The target was a DUF413 domain-containing protein from Zooshikella, or possibly one domain of it, with this sequence: MSTATLSQSFNTVKRFFDDVHFPYGFQRSGFFSIRESNTLTSIGDALKALSEGSREPQSDEETNFVRVVRGEAAPSTFVEKTWMKYLNKINMEDAYTAVYFDED

The starting design was a minibinder of 89 residues: SEEERREFVELLKGITDELYEKLVEEIPEDFSERQREVEKEALKEEFEEMIEMAEKGESREEILEEVAEIIYDLSEALGEEFEEKYLNQ

Predicted complex (target, then binder):
């Protein structure tokens, strides 16, 4: 049986990068596995849009993801854990910058 | 059933132990020691999660499909072998 008929959540065509926090990419950062890096690159644009509210969830998987990002549920899937790991990493960097620069 | 669940958990433990050893050999040789450590820890955590899902009674097919995805990120050949053995029945 082909896997081409699998249900699809988090569909997007744009690859996701964060050159500000990870100028050499996710994998070479030393914080993300190959699978985590591939997940961020392939669907991170959709995850960001869902997190920001600019994309409405269209599946149970996307709905649960939004609940996790809002703090209404604990991360339980690989996608959710990967995105929360990414957010924790960049938030720690942003918090450090805010402490030392005291900017709006 | 509970017996079928328990049997699958034991099977999966054996499968993931063997896969771990094989997949560590598939980590690209140009990875730094830090990158290799990240991959090894990620594999352990992912396989432990699969076993936990099996212990909770999650679907055998869903768990094996997730294991295949873990394999394919490091080795197409091992992924194809795994699918033929466990998913193309």
């Amino acid at each position: 049986m082909s896997t081409a008929t699998l249900s699809q959540s988090f569909n997007t065509v744009k690859r996701f990068f964060d050159d500000v926090h990870f100028p050499y990419g996710f994998q070479r950062s030393g914080f993300f596995s190959i699978r985590e890096s591939n997940t961020l690159t392939s669907i991170g644009d959709a995850l960001k849009a869902l997190s920001e509210g600019s994309r409405e969830p269209q599946s149970d998987e996307e709905t649960n993801f939004v609940r996790v990002v809002r703090g209404e549920a604990a991360p339980s899937t690989f996608v959710e854990k990967t995105w929360m790991k990414y957010l924790n990493k960049i938030n720690m960097e942003d918090a450090y910058t805010a402490v030392y620069f005291d900017e709006d | 059933s509970e017996e079928e669940r328990r049997e699958f958990v034991e099977l999966l433990k054996g499968i993931t132990d063997e896969l771990y050893e094989k997949l560590v050999e598939e980590i690209p040789e140009d990875f730094s020691e830090r990158q290799r450590e990240v991959e090894k820890e990620a594999l352990k955590e992912e396989f432990e999660e699969m076993i936990e899902m099996a212990e909770k009674g999650e679907s055998r097919e869903e768990i094996l499909e997730e294991v295949a995805e873990i394999i394919y990120d490091l080795s197409e050949a091992l992924g194809e072998e795994f699918e033929e053995k466990y998913l193309n029945q």

The site comprised a target loop running from Gly30 through Phe31 and Phe32 to Ser33, the helical residues on either side of it (Gln27, Arg28, Ser29, Ile34, Arg35 and Glu36), and Phe78 and Lys81 from a later helical stretch. The binder faced it with a loop and its second and third helices. All structures and outcomes described here were computed, not measured. Each step changed one binder residue in the running best, which at first was the starting design.

The first step changed alanine 42 to leucine, in the binder's second helix, and was predicted to be very damaging. Ala42 had only grazed the target's Ser33, and with leucine the binder could no longer be placed reliably on the target. A small residue with little contact does not necessarily mark a cavity waiting to be filled. The methyl group may have been all that fitted here, and alanine was retained.

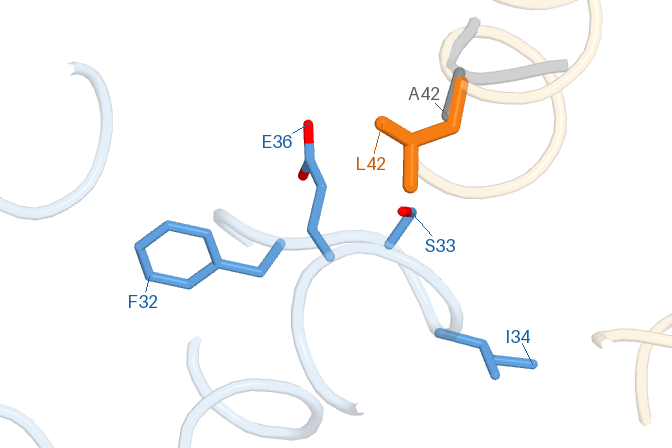
Alanine 42 to leucine, overlaid on the earlier pose near target Phe32, Ser33, Ile34 and Glu36, with the old side chain gray, the new one orange and target residues blue. Here and below, any dashes link polar atoms that lie close in one sampled model; the text follows the consensus of the predictions, so the two can differ.

Changing valine 38 to threonine, one turn earlier in the same helix, came out ahead in the prediction. Val38 had rested against the target's Phe32 and Ser33. Thr38 kept the contact with Phe32, exchanged Ser33 for Gly30, and formed a hydrogen bond to the Gly30 backbone. Threonine has nearly the shape of valine, with a hydroxyl in place of one methyl group, so it probably supplied a partner for the exposed backbone without demanding more room. This variant became the running best.

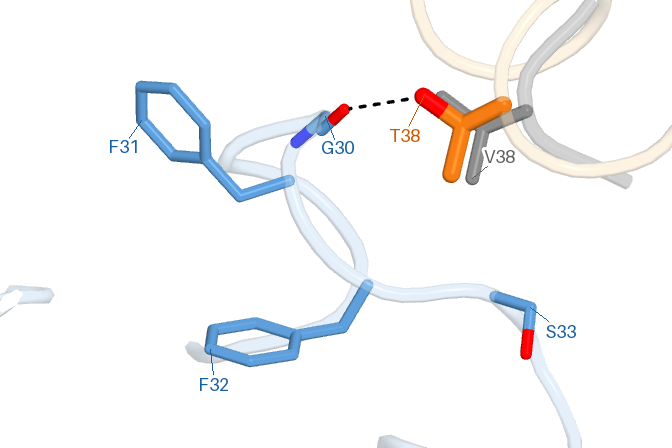
Valine 38 to threonine, with the target loop of Gly30, Phe31, Phe32 and Ser33.

Next came glutamate 39 to arginine, which was predicted to be severely harmful. Glu39, also in the second helix, had lain against the target's Ser33 and Ile34 and made a hydrogen bond to the Ile34 backbone. The arginine variant had no dependable bound arrangement. A carboxylate can accept a hydrogen bond from a backbone NH, whereas the longer, positive arginine side chain is a donor, and this mismatch was a plausible cause.

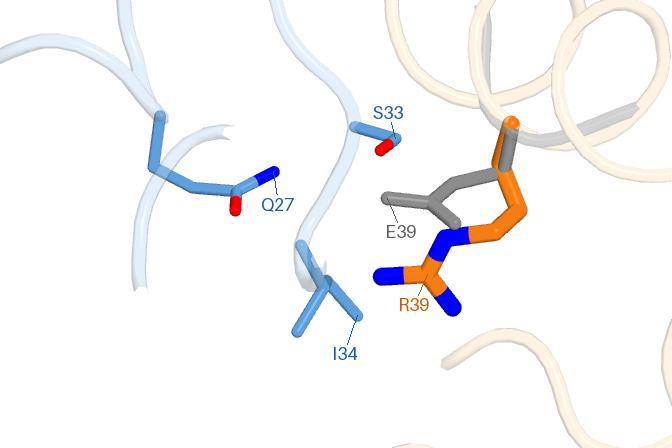
Glutamate 39 to arginine, overlaid on the earlier pose beside target Gln27, Ser33 and Ile34.

At the same position, glutamate 39 to leucine fell far behind in the prediction. Again no convincing complex emerged. Leucine brought no positive charge and could in principle have nestled against the target's Ile34, but its side chain cannot form hydrogen bonds. The two replacements shared the loss of an acceptor, which suggested that the bond to the target backbone was the important feature. Glu39 stayed.

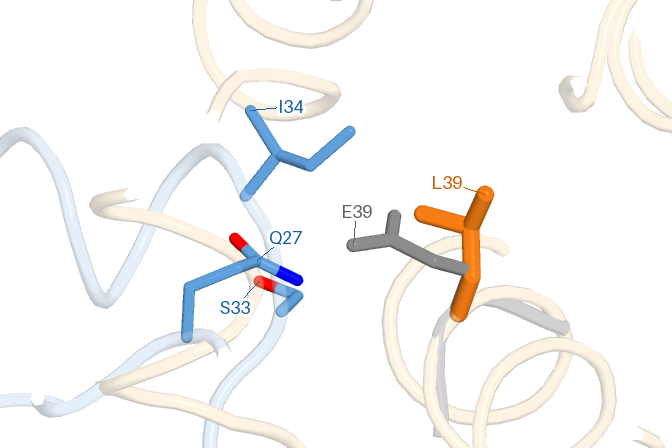
Glutamate 39 to leucine, superimposed on the earlier pose with target Gln27, Ser33 and Ile34.

In the third helix, isoleucine 70 to threonine was predicted to be harmful. Ile70 had made only marginal contact with the target's Arg35. Thr70 formed a hydrogen bond to that arginine, and the binder's Arg34 gained one to the backbone of target Gly30. These gains did not explain the outcome. Perhaps the smaller, more polar residue supported the binder's own helix packing less well, so that the new bonds came at too high a price. Isoleucine was kept.

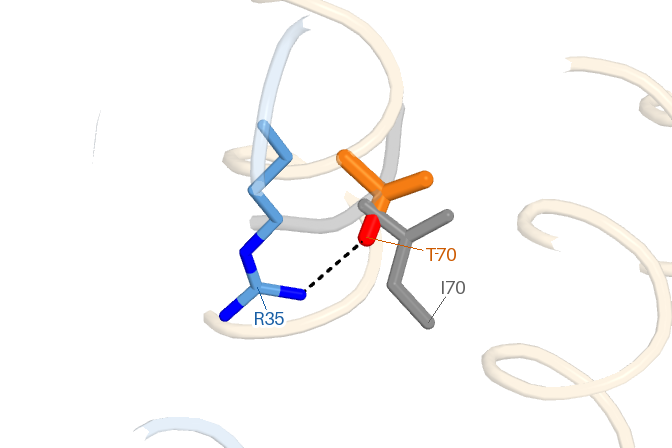
Isoleucine 70 to threonine, next to target Arg35.

The change of glutamate 46 to tryptophan, in the second helix, was predicted to be tolerated, with no clear gain or loss. Glu46 had formed a salt bridge with the target's Arg35 and leaned on its Phe78. Trp46 gave up the salt bridge but lay against Ser33, Arg35 and Phe78, while a salt bridge between the binder's Asp73 and target Arg35 also disappeared. The broad indole ring may have recovered through surface contact what was lost in charge pairing. The running best kept its glutamate.

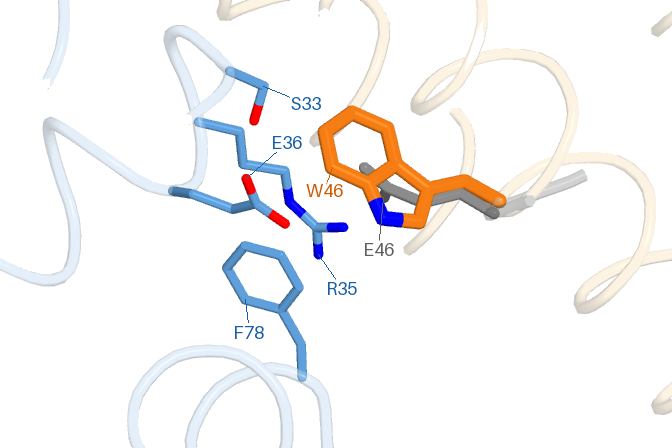
Glutamate 46 to tryptophan, among target Ser33, Arg35, Glu36 and Phe78.

Threonine 38 to tyrosine was predicted to be highly damaging. Thr38 had fitted against the target's Gly30 and Phe32 while bonding to the Gly30 backbone, and with tyrosine the position of the whole binder became uncertain. Both residues carry a hydroxyl, but tyrosine holds it at the far end of a large ring. Taken with the valine result, this suggested a tight space in which a polar group helped only on a compact side chain.

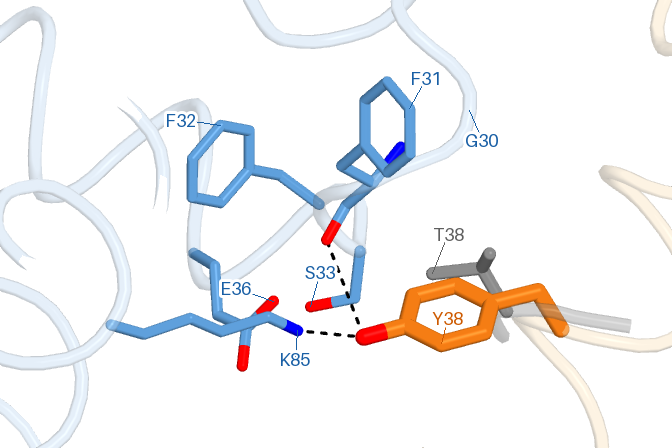
Threonine 38 to tyrosine, with target Gly30 through Ser33, Glu36 and Lys85.

The binder came out behind in the prediction when arginine 34 was changed to tyrosine. In the running best, this second-helix arginine had lain along the target's Gly30 and Phe31, whereas Tyr34 merely brushed Gly30. A long, flexible side chain can follow the contour of a loop, and the rigid ring apparently could not. Arg34 was retained.

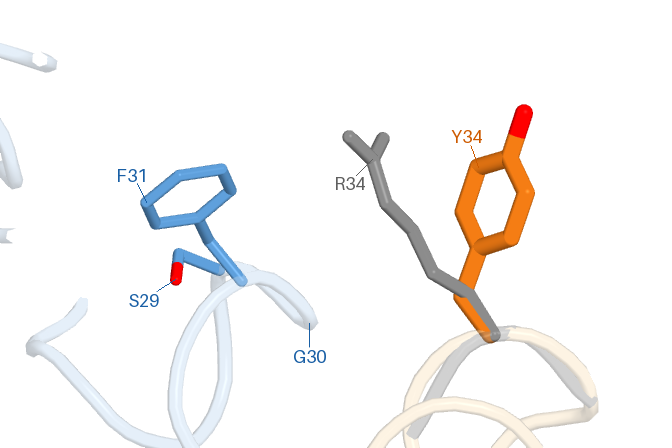
Arginine 34 to tyrosine, beside target Ser29, Gly30 and Phe31.

Glutamate 49 to aspartate, farther along the second helix, was predicted to be advantageous. Both residues formed a salt bridge with the target's Lys81, so the contacts alone did not account for the improvement. Aspartate is shorter by one methylene group and may have suited the spacing better, or had less freedom of movement to lose on binding. Asp49 joined Thr38 in the running best.

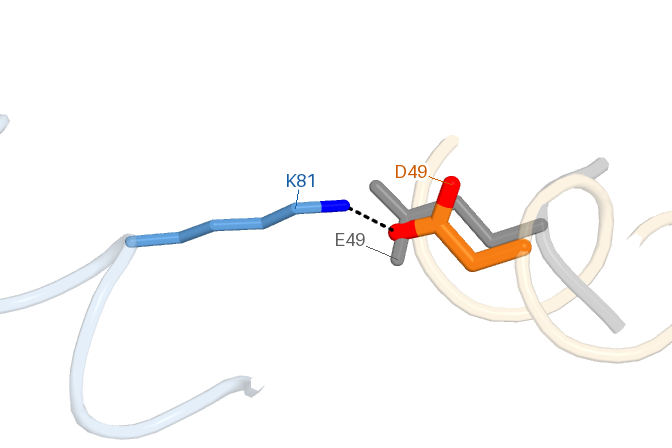
Glutamate 49 to aspartate, opposite target Lys81.

The following step, glutamate 46 to phenylalanine, was harmful according to the prediction. Glu46 had touched the target's Arg35 and Phe78 and paired with the Arg35 charge. Phe46 retained only the contact with Arg35, and the binder's Asp73 again lost its salt bridge to that residue. Tryptophan had given up the same salt bridges but had also reached target Ser33 and Phe78. The smaller ring probably covered too little surface to compensate, although the two were tested in slightly different designs. Glu46 remained.

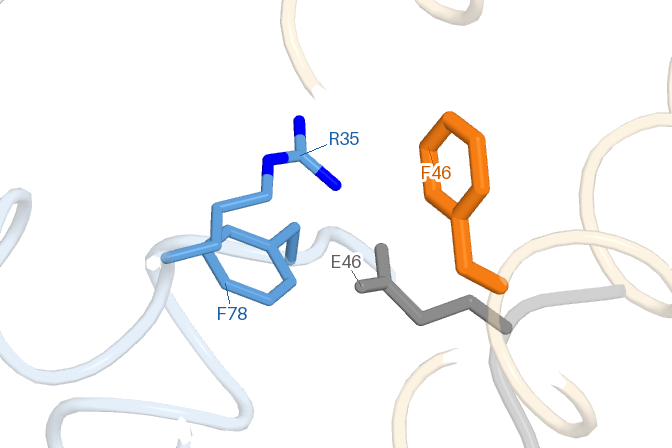
Glutamate 46 to phenylalanine, near target Arg35 and Phe78.

In the third helix, the change of glutamate 69 to phenylalanine came out behind in the prediction. Glu69 had formed a salt bridge with the target's Arg35, while Phe69 made no lasting contact with the target. An aromatic ring can stack against arginine, but this one did not. The change probably left a hydrophobic group exposed with nothing gained in return, and it was not carried forward.

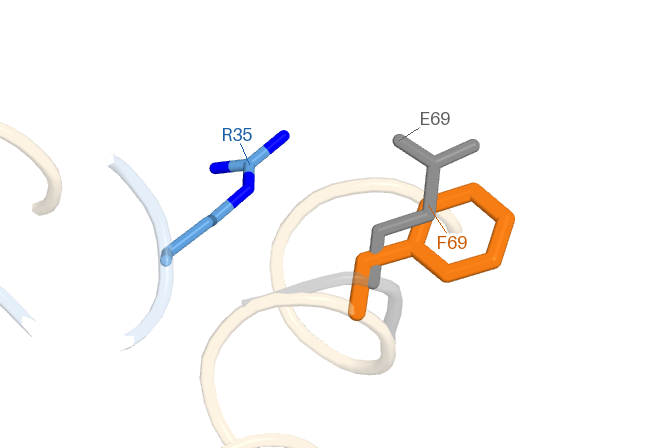
Glutamate 69 to phenylalanine, with target Arg35.

In the loop preceding the binder's second helix, phenylalanine 31 to leucine was predicted to be damaging. The binder's Phe31 had sat against the target's Gln27 and Ile34. Leu31 lost Ile34 and scarcely reached Gln27. Leucine preserved the hydrophobic character of the position, but seemingly lacked the reach and flat face needed to span both neighbors.

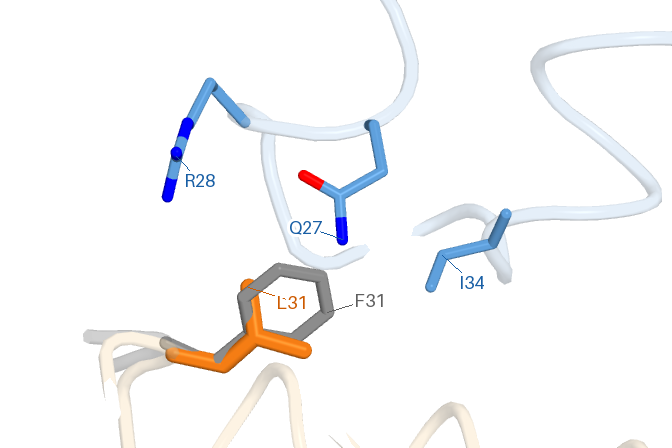
Phenylalanine 31 to leucine in the binder, near target Gln27, Arg28 and Ile34.

Changing the same phenylalanine 31 to tyrosine put the design far behind in the prediction. Tyr31 maintained the contacts with the target's Gln27 and Ile34 and even added a hydrogen bond to Gln27, so the size of the loss was not evident from the contacts. The hydroxyl may have been costly to remove from water, or may have strained a close fit. The leucine and tyrosine results together pointed to a need for both the shape and the nonpolar character of phenylalanine, which stayed.

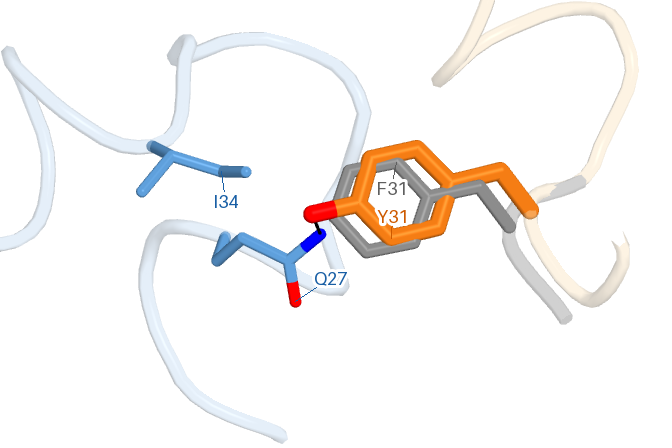
Phenylalanine 31 to tyrosine in the binder, with target Gln27 and Ile34.

Aspartate 49 to asparagine was predicted to be harmless, leaving the design about level with the running best. The salt bridge from Asp49 to the target's Lys81 gave way to a faint contact. Asparagine is about the size of aspartate but uncharged, so the earlier advantage over glutamate may have owed more to the shorter side chain than to a better charge pair. With no gain to carry forward, Asp49 was kept.

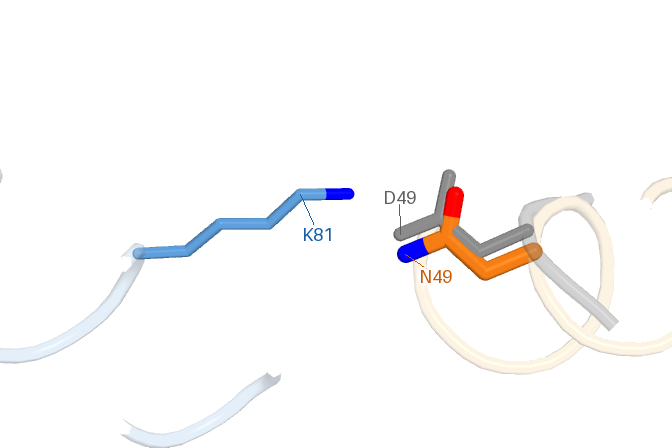
Aspartate 49 to asparagine, facing target Lys81.

A charge reversal, glutamate 69 to lysine, was predicted to be tolerated and made little difference overall. Lys69 lost the salt bridge with the target's Arg35 and stayed at the very edge of contact with it. That bridge therefore appeared dispensable, and its loss alone was unlikely to explain the earlier phenylalanine result. Glutamate and lysine are both flexible and well hydrated, which may have been what this position required. Glu69 remained in place.

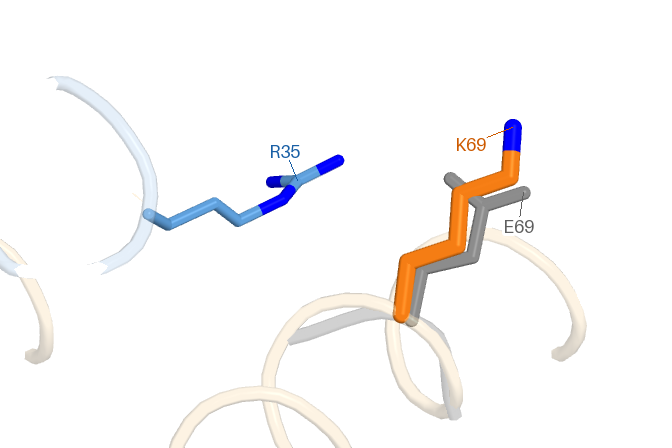
Glutamate 69 to lysine, alongside target Arg35.

One turn farther along the third helix, aspartate 73 to valine was predicted to be helpful. Asp73 had both touched the target's Arg35 and formed a salt bridge with it. Val73 surrendered the bridge but fitted against Ile34 as well as Arg35. Elsewhere, the binder's Glu66 settled against Arg35, and its Glu46 came close to the like charge of target Glu36. With other acidic residues already serving Arg35, nonpolar contact with Ile34 was probably worth more than another charge pair. Val73 entered the running best.

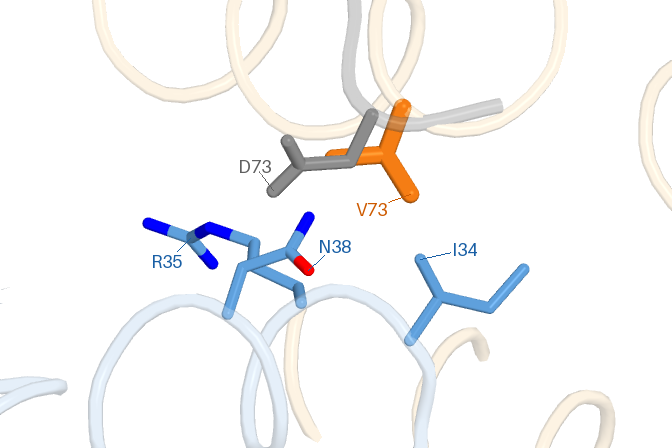
Aspartate 73 to valine, with target Ile34, Arg35 and Asn38.

Glutamate 66 to tryptophan, also in the third helix, was predicted to be severely damaging. Glu66 had lain against the target's Arg35 and formed a salt bridge with it, whereas Trp66 hardly met it. The binder's Val73 also lost contact with target Ile34, and its Glu46 was no longer close to target Glu36. These wider effects suggested that the bulky ring had shifted the interface as well as removing a charge pair. Glutamate was retained.

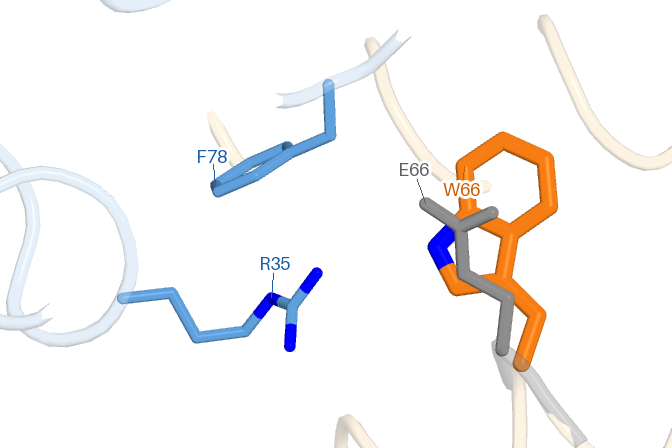
Glutamate 66 to tryptophan, near target Arg35 and Phe78.

In the binder's loop, proline 28 to phenylalanine came out far behind in the prediction. Pro28 had only skimmed the target's Ile34, and Phe28 found no consistent partner on the target. The binder's Phe31 lost its contact with target Gln27, and its Gln35 lost a hydrogen bond to the Gln27 backbone, while Glu46 moved away from target Glu36. Proline restricts the backbone, so it may have held the loop in a shape that positioned its neighbors. The change was discarded.

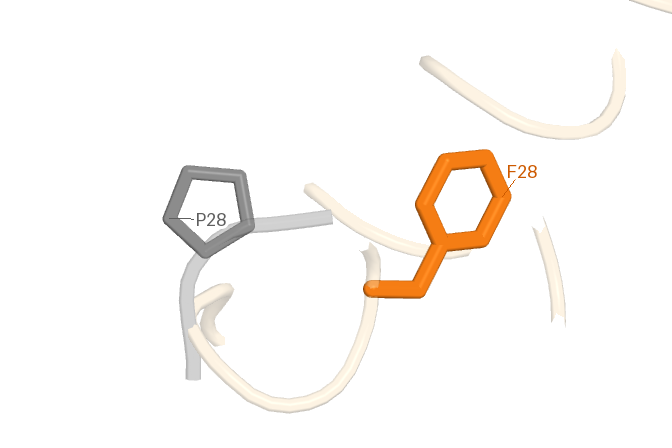
Proline 28 to phenylalanine, with the old binder overlaid on the new pose and no target residue near enough to be drawn.

The best design overall carried valine 38 to threonine, glutamate 49 to aspartate and aspartate 73 to valine. It came out far ahead of the starting design in the prediction, and its interface was modelled with confidence. Its sequence was: SEEERREFVELLKGITDELYEKLVEEIPEDFSERQRETEKEALKEEFEDMIEMAEKGESREEILEEVAEIIYVLSEALGEEFEEKYLNQ

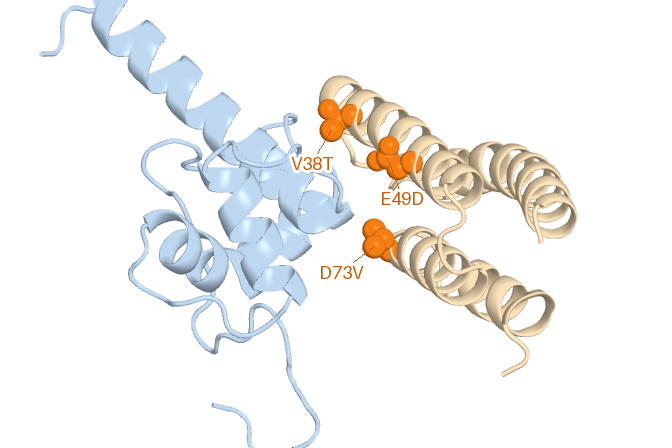
The whole final complex, with the target pale blue, the binder pale orange and the side chains that differ from the start shown as orange spheres.

Along the target's stretch from Gln27 to Ile34, the predictions favored a close fit and well-placed backbone hydrogen bonds. The binder did best with phenylalanine at 31 against target Gln27 and Ile34, flexible arginine at 34 over Gly30, compact threonine at 38 bonded to the Gly30 backbone, and glutamate at 39 bonded to the Ile34 backbone. Its Gln35 also bonded to the backbone of target Gln27, although no replacement was tested. Proline at 28 and alanine at 42 were worth preserving despite their slight contacts.

Around the target's Arg35, the predictions favored a mixture of acidic and nonpolar binder residues: glutamate at 66, glutamate or tryptophan at 46, isoleucine at 70, and valine at 73 reaching target Ile34. Binder position 69 accepted a flexible residue of either charge, and position 49, opposite target Lys81, suited a short polar side chain, charged or not. The changes to avoid were added bulk at binder positions 28, 38, 42 and 66, loss of the acceptor at 39, leucine or tyrosine at 31, tyrosine at 34, phenylalanine at 46 or 69, and threonine at 70. An extra hydrogen bond or salt bridge did not by itself give a better predicted binder, and seemed to help only when the side chain carrying it also fitted its place.